# Mutating a nanobody against a YCII-related domain-containing protein

The target was a YCII-related domain-containing protein from Synechococcales: MRLTFVKLELGLVSKPQFDAVIPAHLAWLAELERKGHEPRSGYWADRVGRSGDGAGGMLLFTAASWEEAEALVRTDPLIVQGCVSWTLHQWALVFPPAGLAVKQQHQT

The starting nanobody, numbered sequentially along its chain, was: QVQLVESGGGLVQPRGSLRLSCAASGFIDDIDFMSWYRQAPGKEREMVSTIWISSGITNYSDSVKGRFTISRDNAKNTVYLHMNSLKPEDTAVYYCNALVDGSLPWGQGTQVTVSS

The two are predicted to dock like this:
């Protein structure tokens, strides 16, 4: 069973420095997608959390364990190059109830 | 189970070069990425570089960018860390880590010492 994780970020560097890493970050997201981690990435549209040093935002993705999730995010170019501070959280779905929102595989 | 074995560490002069190897062995179906970390005495383990095996996408920490190069030999399930322009602050135990077949093995580490 796959678990859901959220990485929250705040920018630590100037916009030019941040933007220089974005192509690598997008390639990294494509790798997560290819490997079935179902990433959904975005930044705060209201710009809350920005200090002028870069974007604040969130990545939602799946992994098999906390250890895998942490290992994946530590390969994020934004993290490897020190562009963001970050926290990682396992997200437990409360609503909608899991059986109603997602088609499930057969179980025996 | 998968084992990672580092090699190539040693004593080197400042501004010198060294190549580390990390070989993965055992039953291997798929490797997502391989990474180099390092840990100096009394310090936390820190990311140095990573490579995604299928795509070849690489990343480097700011402390090594421009001096170190990670590369792969997929036929041998091996990655290399080419270290150039070495400094005393690069002295550490270097560890290999990988995401392989859903597991996260670590190597035993190899010592790199840059003497003054």
């Amino acid at each position: 069973m796959r678990l859901t994780f959220v990485k929250l970020e705040l920018g630590l560097v100037s916009k030019p420095q941040f933007d220089a890493v974005i192509p690598a970050h997008l390639a990294w997201l494509a790798e997560l997608e290819r490997k079935g981690h179902e990433p959904r990435s975005g930044y705060w549209a209201d710009r809350v959390g920005r200090s002028g040093d870069g974007a604040g935002g969130m990545l939602l993705f799946t992994a098999a364990s906390w250890e895998e999730a942490e290992a994946l995010v530590r390969t994020d170019p934004l993290i490897v190059q020190g562009c963001v501070s970050w926290t990682l959280h396992q997200w437990a779905l409360v609503f909608p109830p899991a059986g109603l929102a997602v088609k499930q595989q057969h179980q025996t | 189970q998968v084992q990672l074995v580092e090699s190539g560490g040693g004593l080197v002069q400042p501004r010198g070069s060294l190549r580390l190897s990390c070989a993965a062995s055992g039953f291997i179906d798929d490797i997502d990425f391989m990474s180099w970390y390092r840990q100096a005495p009394g310090k936390e383990r820190e990311m140095v570089s990573t490579i995604w095996i299928s795509s070849g996408i690489t990343n480097y920490s700011d402390s090594v960018k421009g001096r170190f190069t990670i590369s792969r030999d997929n036929a041998k399930n091996t990655v290399y860390l080419h270290m150039n322009s070495l400094k005393p602050e690069d002295t550490a135990v270097y560890y290999c880590n990988a995401l392989v077949d859903g597991s996260l093995p670590w190597g035993q580490g190899t010592q790199v010492t840059v003497s003054s």

All the structures and effects described here came from computation, and none was measured.

## CDR2 and the flanking loops

Step 1 put Asn59 to Tyr and Leu104 to Ser in the binder, giving a design predicted to bind far worse than the starting one. In CDR2, Asn59 had hydrogen-bonded to the backbone of target Thr75 and rested against Pro77 and Val80. Tyrosine kept the latter two contacts and reached target Ala24 and Gln81, but lost the backbone bond. In CDR3, Ser104 gained a backbone hydrogen bond to target Glu67 while giving up leucine's contact with Ala71. Binder Trp52, Ile57 and Lys65 each lost a contact too, suggesting that the fit had shifted. The starting sequence remained the working design.

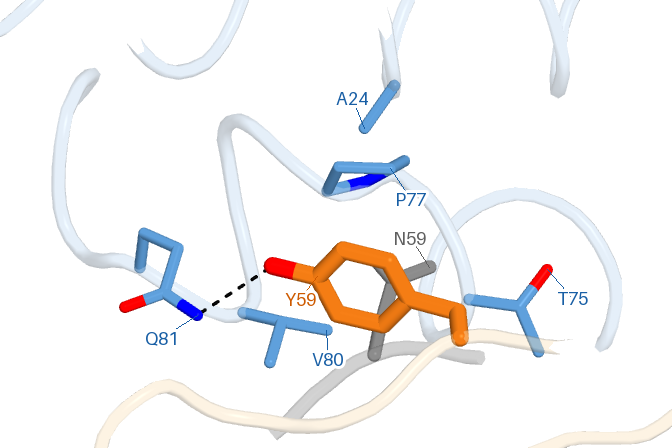
Asn59 to Tyr, with the old side chain in gray, the new one in orange, and target Ala24, Thr75, Pro77, Val80 and Gln81 in blue. The close-ups each come from a single predicted structure, whose polar contacts are dashed; the description keeps to bonds found in a majority of the models.

The bottom line on step 2, Asp30 to Asn, Trp52 to Leu, Ser55 to Gly and Leu104 to Ile, was much poorer predicted binding. No dependable bound structure emerged, so only the old contacts offered clues. Binder Trp52 had spanned target Trp28, Glu31, Leu32 and Leu72, a patch probably too broad for leucine. The mutations also removed the charge behind Asp30's salt bridge to target Lys35 and the Ser55 hydroxyl beside target Glu31.

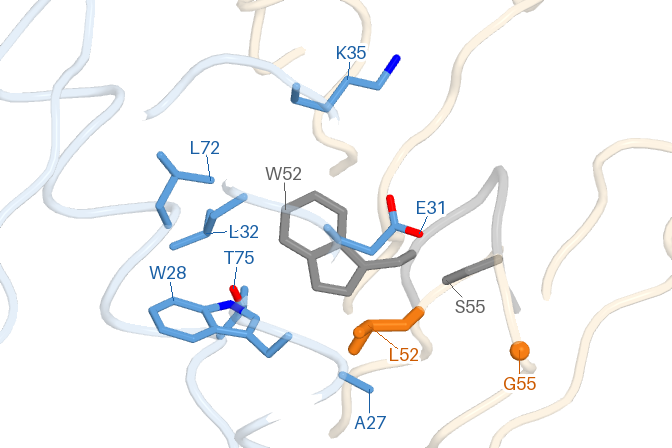
Trp52 to Leu and Ser55 to Gly, with target residues including Trp28, Glu31, Leu32 and Leu72.

In step 3, what Asp32 to Trp, Thr50 to His, Asn59 to Val and Leu99 to Ser did to predicted binding was weaken it sharply. The binder's placement became uncertain. Its Asp32 had formed a salt bridge with target Lys35, and its Leu99 had lain against target Glu68. Histidine may have crowded target Thr75, where Thr50 had sat, and valine had no side-chain donor to replace Asn59's hydrogen bond.

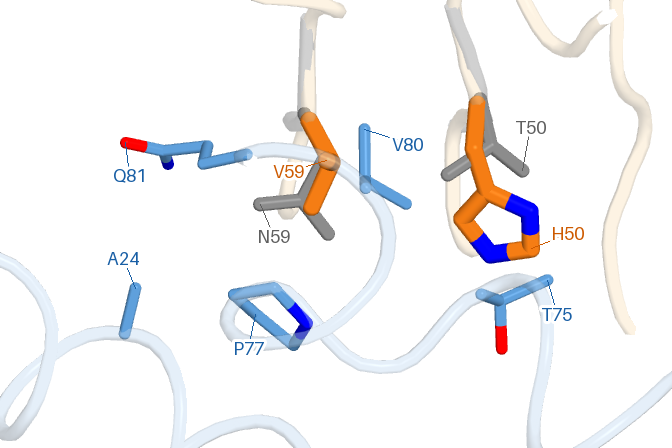
Asn59 to Val and Thr50 to His, overlaid on the earlier pose near target Thr75, Pro77 and Val80.

Step 4 combined Asp32 to Tyr, Trp52 to Thr, Ser55 to Asp and Leu104 to Tyr, and the result was likely a far poorer binder. The complex could not be modelled reliably. Threonine offered little of tryptophan's broad surface, and Asp55 put a negative charge where serine had bonded to the equally negative target Glu31. Either could have hurt, as could the two added rings.

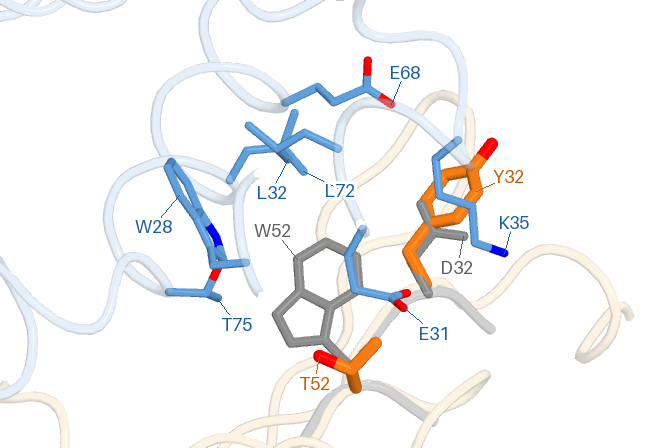
Trp52 to Thr and Asp32 to Tyr, overlaid on the earlier pose near target Trp28, Glu31, Leu32 and Lys35.

For step 5, Asn59 to Tyr with Ser103 to Arg, the verdict was a large drop in predicted binding. No clear binding position was found. Binder Ser103, in CDR3, had made no lasting contact, so the old contacts could not explain an effect there. Tyrosine again replaced the asparagine that held the backbone of target Thr75, but its share of the loss was unknown.

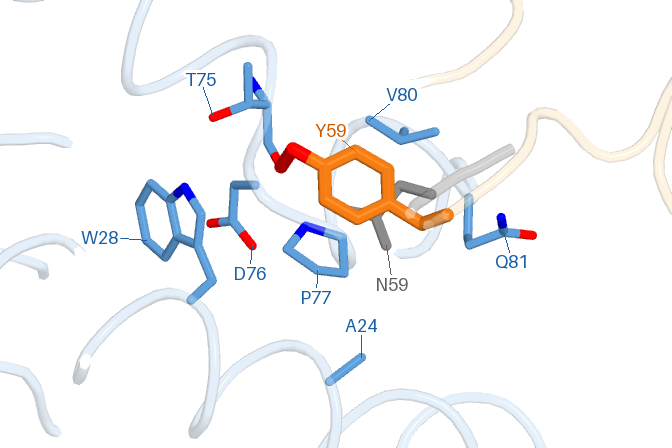
Asn59 to Tyr, with target residues including Thr75, Pro77, Val80 and Gln81.

What step 6 did, with Ile28 to Thr, Asp32 to Ser, Trp52 to Lys and Ser55 to Thr, was greatly weaken predicted binding. The model settled on no trustworthy arrangement. Binder Ile28 had not been a regular contact, and Thr55 preserved a hydroxyl. Ser32 gave up a salt bridge, but the likelier problem was a flexible, charged lysine replacing the ring against target Trp28 and Leu32.

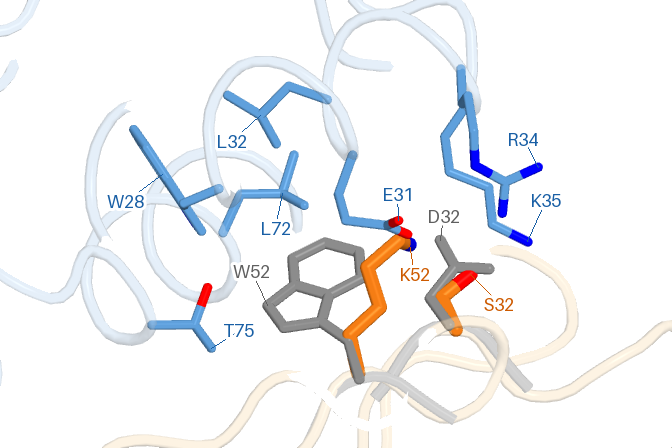
Trp52 to Lys and Asp32 to Ser, overlaid on the earlier pose near target Trp28, Glu31, Leu32 and Lys35.

Step 7 put Asp32 to Ser, Ile57 to Leu, Asn59 to Tyr and Leu104 to Ser in the binder, which was predicted to bind better. This time Tyr59 kept the hydrogen bond to the backbone of target Thr75 while lying against Thr75, Pro77 and Val80, a largely nonpolar surface suited to a ring. Binder Leu57 retained the contact with target Ala27, Ser104 bonded through its backbone to target Glu67, and Ser32 only grazed target Lys35. Target Gln81 traded its hydrogen bond with binder Lys65 for a backbone bond with binder Tyr60, and binder Trp52 lost touch with target Leu72.

This variant differed from step 1 only at binder positions 32 and 57. One or both of those mutations may have let the tyrosine settle more favorably, although their own contacts did not show how. All four mutations were carried into the new working design.

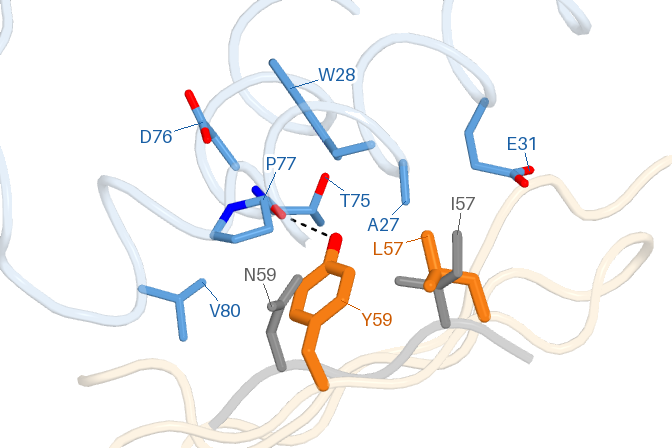
Asn59 to Tyr and Ile57 to Leu, with target residues including Ala27, Thr75, Pro77 and Val80.

## CDR1, CDR3 and the target surface from Glu67 to Thr75

The bottom line on step 8, Ser35 to Tyr and Ser55 to Lys, was far weaker predicted binding. The binder no longer had a well-defined position. Its Ser35 had just brushed target Thr75, perhaps leaving too little room for a ring. Lys55 might have seemed a natural partner for target Glu31, but it replaced a short hydrogen-bonding side chain with a long one near the positive target Arg34.

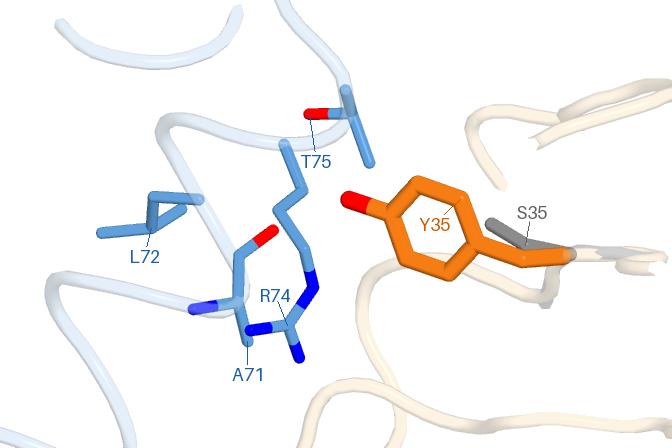
Ser35 to Tyr, overlaid on the earlier pose near target Ala71, Leu72, Arg74 and Thr75.

In step 9, the effect of Phe33 to Trp and Ser35 to Asn was to cut predicted binding severely. No convincing complex formed in the model. Binder Phe33 had nestled against target Ala71, Leu72 and Thr75, a good match for a nonpolar ring. Both mutations added bulk near that threonine, so crowding was a plausible cause.

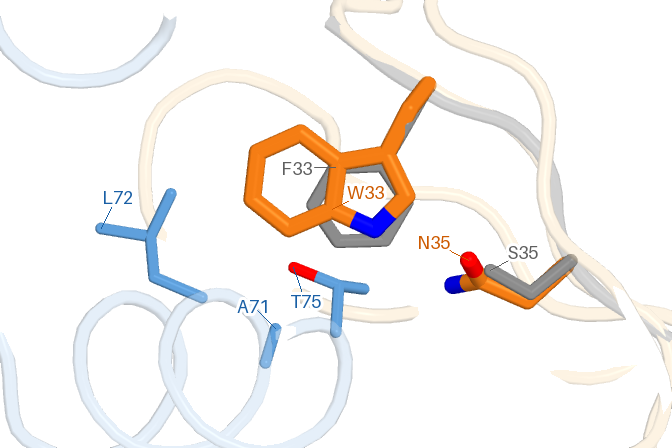
Phe33 to Trp and Ser35 to Asn, overlaid on the earlier pose near target Ala71, Leu72 and Thr75.

Step 10 introduced Thr50 to His and Ser104 to Arg, likely making a much poorer binder than the working design. The docking was too uncertain to give new contacts. As in step 3, histidine replaced a compact binder residue lying on target Thr75. Arginine could in principle have paired with target Glu67, but it may have disturbed Ser104's backbone bond there or been repelled by target Arg74.

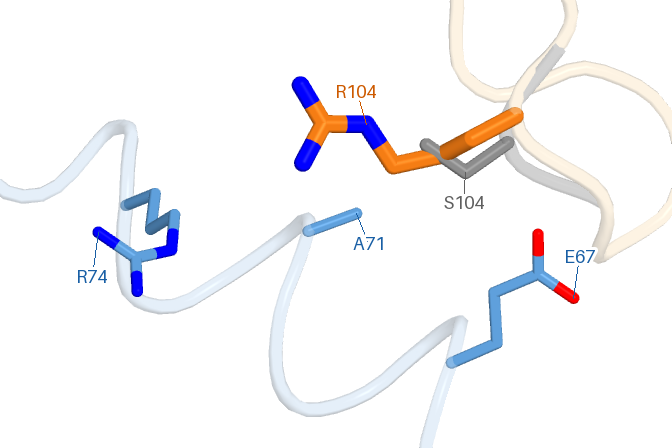
Ser104 to Arg, with target Glu67, Ala71 and Arg74.

Step 11, Ser32 to Tyr and Leu99 to Lys, came down to much poorer predicted binding, with no reliable pose. Binder Leu99 had been touching both Glu68 and Leu72 of the target. Lysine complemented the glutamate's charge but was probably a poor neighbor for the leucine. Tyr32 also added a large ring where serine had hardly met target Lys35.

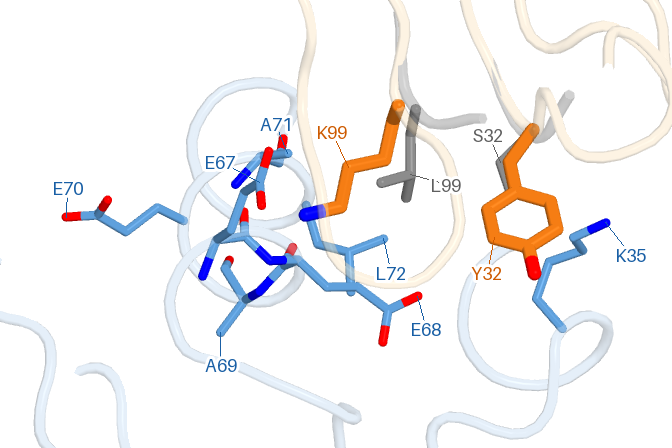
Leu99 to Lys and Ser32 to Tyr, overlaid on the earlier pose near target Lys35, Glu68 and Leu72.

What Asp30 to Asn, Ser32 to Arg, Ser55 to Asn and Ser104 to Ile did in step 12 was weaken predicted binding drastically. The bound arrangement was left unresolved. The first two mutations removed the remaining salt bridge to target Lys35 and placed a positive charge beside it, a likely source of repulsion. The others altered binder residues that had hydrogen-bonded to target Glu31 and Glu67.

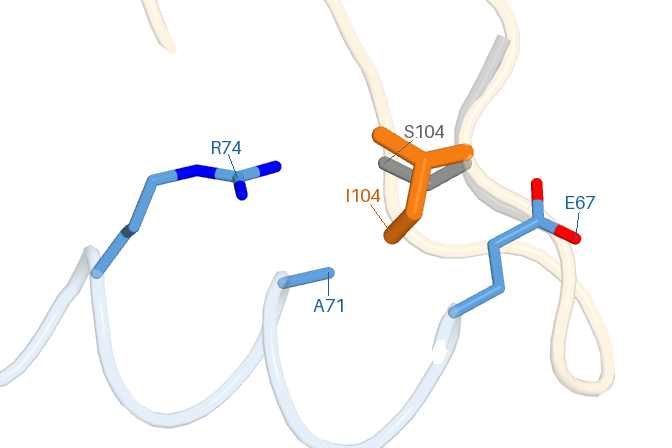
Ser104 to Ile, overlaid on the earlier pose near target Glu67, Ala71 and Arg74.

Step 13 placed Ser32 to Gln and Leu99 to Val in the binder, and it was expected to bind far less well. Its position on the target was again doubtful. Valine kept the nonpolar character but may have been too short to reach target Glu68 and Leu72. Glutamine lengthened a side chain that had only skimmed target Lys35, and the contacts gave no clear reason for that to matter.

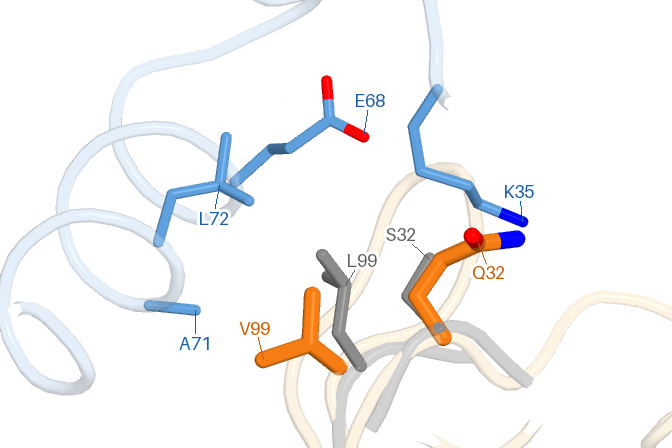
Leu99 to Val and Ser32 to Gln, overlaid on the earlier pose near target Lys35, Glu68 and Leu72.

## CDR2 and the target surfaces around Glu31 and Pro77

The bottom line on step 14, Ser35 to Ala and Tyr59 to Gln, was poorer predicted binding, though without the collapse of the preceding steps. Binder Gln59 still bonded to the backbone of target Thr75 and touched Pro77, but it lost the ring's packing against Thr75 and Val80. Binder Ala35 lost serine's faint contact with target Thr75. The two effects could not be separated, but the result suggested that tyrosine supplied useful surface as well as a hydrogen bond.

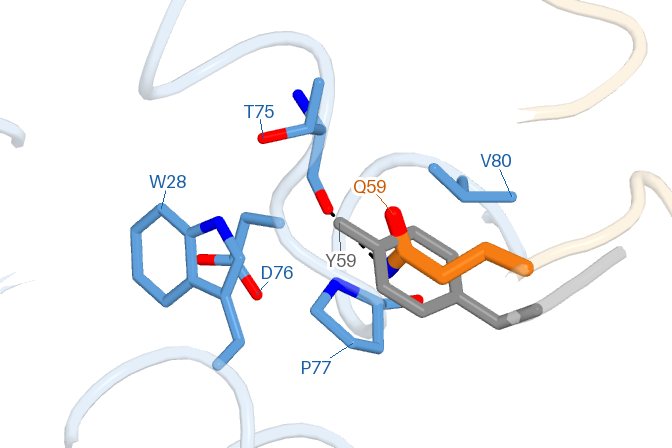
Tyr59 to Gln, with target residues including Thr75, Pro77 and Val80.

In step 15, Phe33 to Trp, Trp52 to Arg, Leu99 to Ile and Ser103 to Asp acted to weaken predicted binding greatly. No credible pose remained. Three of the binder's nonpolar contact residues changed shape at once, and the one facing target Trp28 and Leu32 also became charged. Asp103 brought a negative charge close to target Glu67, which serine had lightly touched.

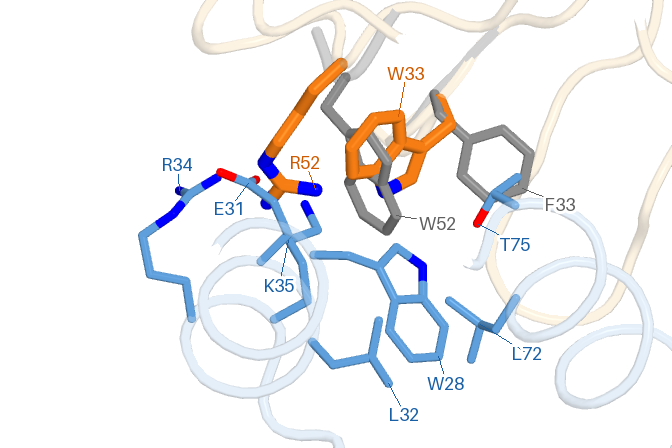
Trp52 to Arg and Phe33 to Trp, overlaid on the earlier pose near target Trp28, Leu32, Leu72 and Thr75.

Step 16 made Trp52 to Leu, Leu57 to Ile, Tyr59 to Asn and Ser104 to Tyr, likely yielding a far poorer binder. The model could not place it with any certainty. Ile57 and Asn59 had both been accommodated in the starting design, which cast more suspicion on the smaller Leu52 facing target Trp28 and the bulky Tyr104 beside target Glu67.

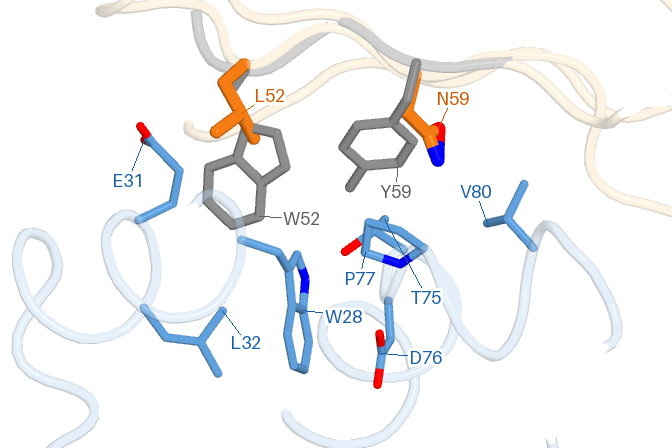
Tyr59 to Asn and Trp52 to Leu, overlaid on the earlier pose near target Trp28, Leu32, Thr75 and Pro77.

For step 17, Ser55 to Thr with Thr58 to Ala, the verdict was improved predicted binding. Binder Thr55 preserved serine's hydrogen bond to target Glu31 and added packing against Glu31 and Arg34. Its extra methyl group presumably found the nonpolar stems of those charged side chains. Binder position 58 had no persistent contact before or after, so Thr55 was the more visible explanation, though an indirect effect of Ala58 remained possible. Both joined the working design.

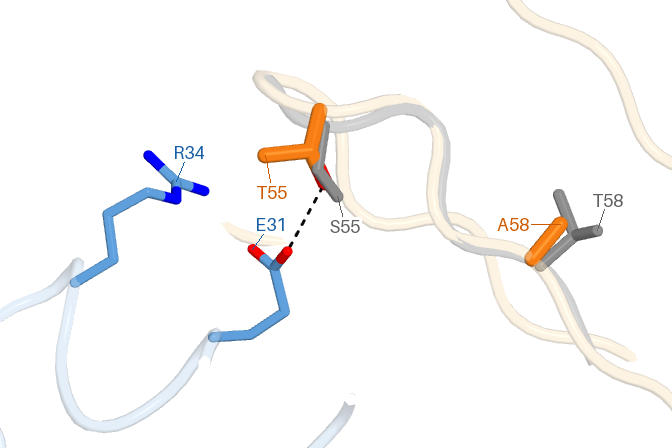
Ser55 to Thr and Thr58 to Ala, with target Glu31 and Arg34.

What Trp52 to Leu and Ser103 to Asp did in step 18 was reduce predicted binding steeply, leaving no dependable structure. Leucine probably could not cover target Trp28, Glu31 and Leu32 as the indole ring had. Because Asp103 could also have repelled target Glu67, even this pair did not isolate the tryptophan's contribution.

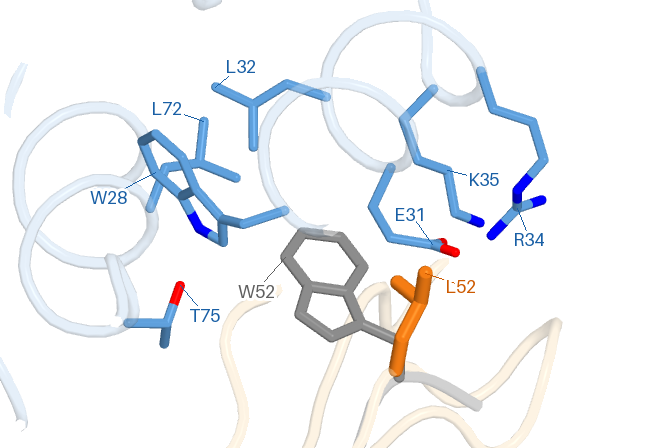
Trp52 to Leu, overlaid on the earlier pose near target Trp28, Glu31 and Leu32.

Step 19 put Thr55 to Val, Tyr59 to Asn, Gly102 to Ser and Ser103 to Asp in the binder, which was predicted to bind much worse. Its pose was unresolved. Valine matched threonine's shape but lacked the hydroxyl for target Glu31, and asparagine gave up the ring on target Thr75 and Pro77. Binder Gly102 had passed close to target Ser65, Glu67 and Glu68, so a side chain there, followed by an acid, may have suited that negative patch poorly.

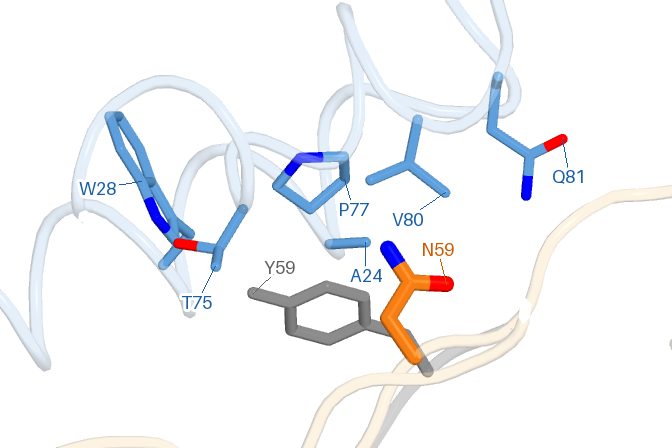
Tyr59 to Asn, overlaid on the earlier pose near target Thr75, Pro77 and Val80.

## The interface as a whole

The best design overall was the one from step 17: QVQLVESGGGLVQPRGSLRLSCAASGFIDDISFMSWYRQAPGKEREMVSTIWISTGLAYYSDSVKGRFTISRDNAKNTVYLHMNSLKPEDTAVYYCNALVDGSSPWGQGTQVTVSS

It carried Asp32 to Ser, Ser55 to Thr, Ile57 to Leu, Thr58 to Ala, Asn59 to Tyr and Leu104 to Ser. Its interface was modelled with confidence, and it was predicted to bind better than the starting nanobody.

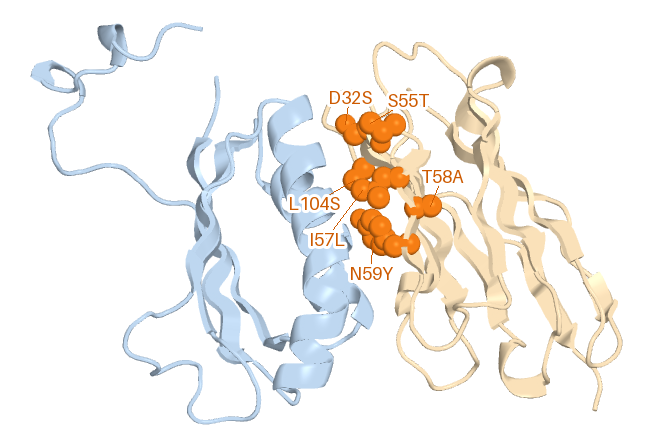
The whole final complex, with the target in pale blue, the binder in pale orange, and side chains that differ from the start as orange spheres.

Since mutations always came in groups, the preferences at individual positions were inferences. The predictions favored a nonpolar center on the binder, with Trp52 over target Trp28, Glu31 and Leu32, Phe33 on target Ala71, Leu72 and Thr75, and Leu99 against target Glu68 and Leu72. Every variant that replaced one of these three fared far worse. Binder Thr50 and the framework residue Met47 added packing on target Thr75, with Met47 also covering Val80.

Around that center, the predictions favored an acid at binder position 30 for target Lys35 and a small hydroxyl side chain at 55, preferably threonine, for target Glu31. They favored Tyr59 on target Thr75 and Pro77, but only in designs that also had Ser32 and Leu57. Backbone hydrogen bonds from binder Tyr60 to target Gln81 and from binder Ser104 to target Glu67 secured the edges.

The predictions argued against enlarging binder positions 32, 35 and 50, placing an acid at 55 or 103 near the target's glutamates, and adding long, positive side chains simply because a glutamate lay nearby. What they favored for this target was an intact nonpolar center, with extra packing at the rim that preserved the hydrogen bonds to target Glu31 and Thr75.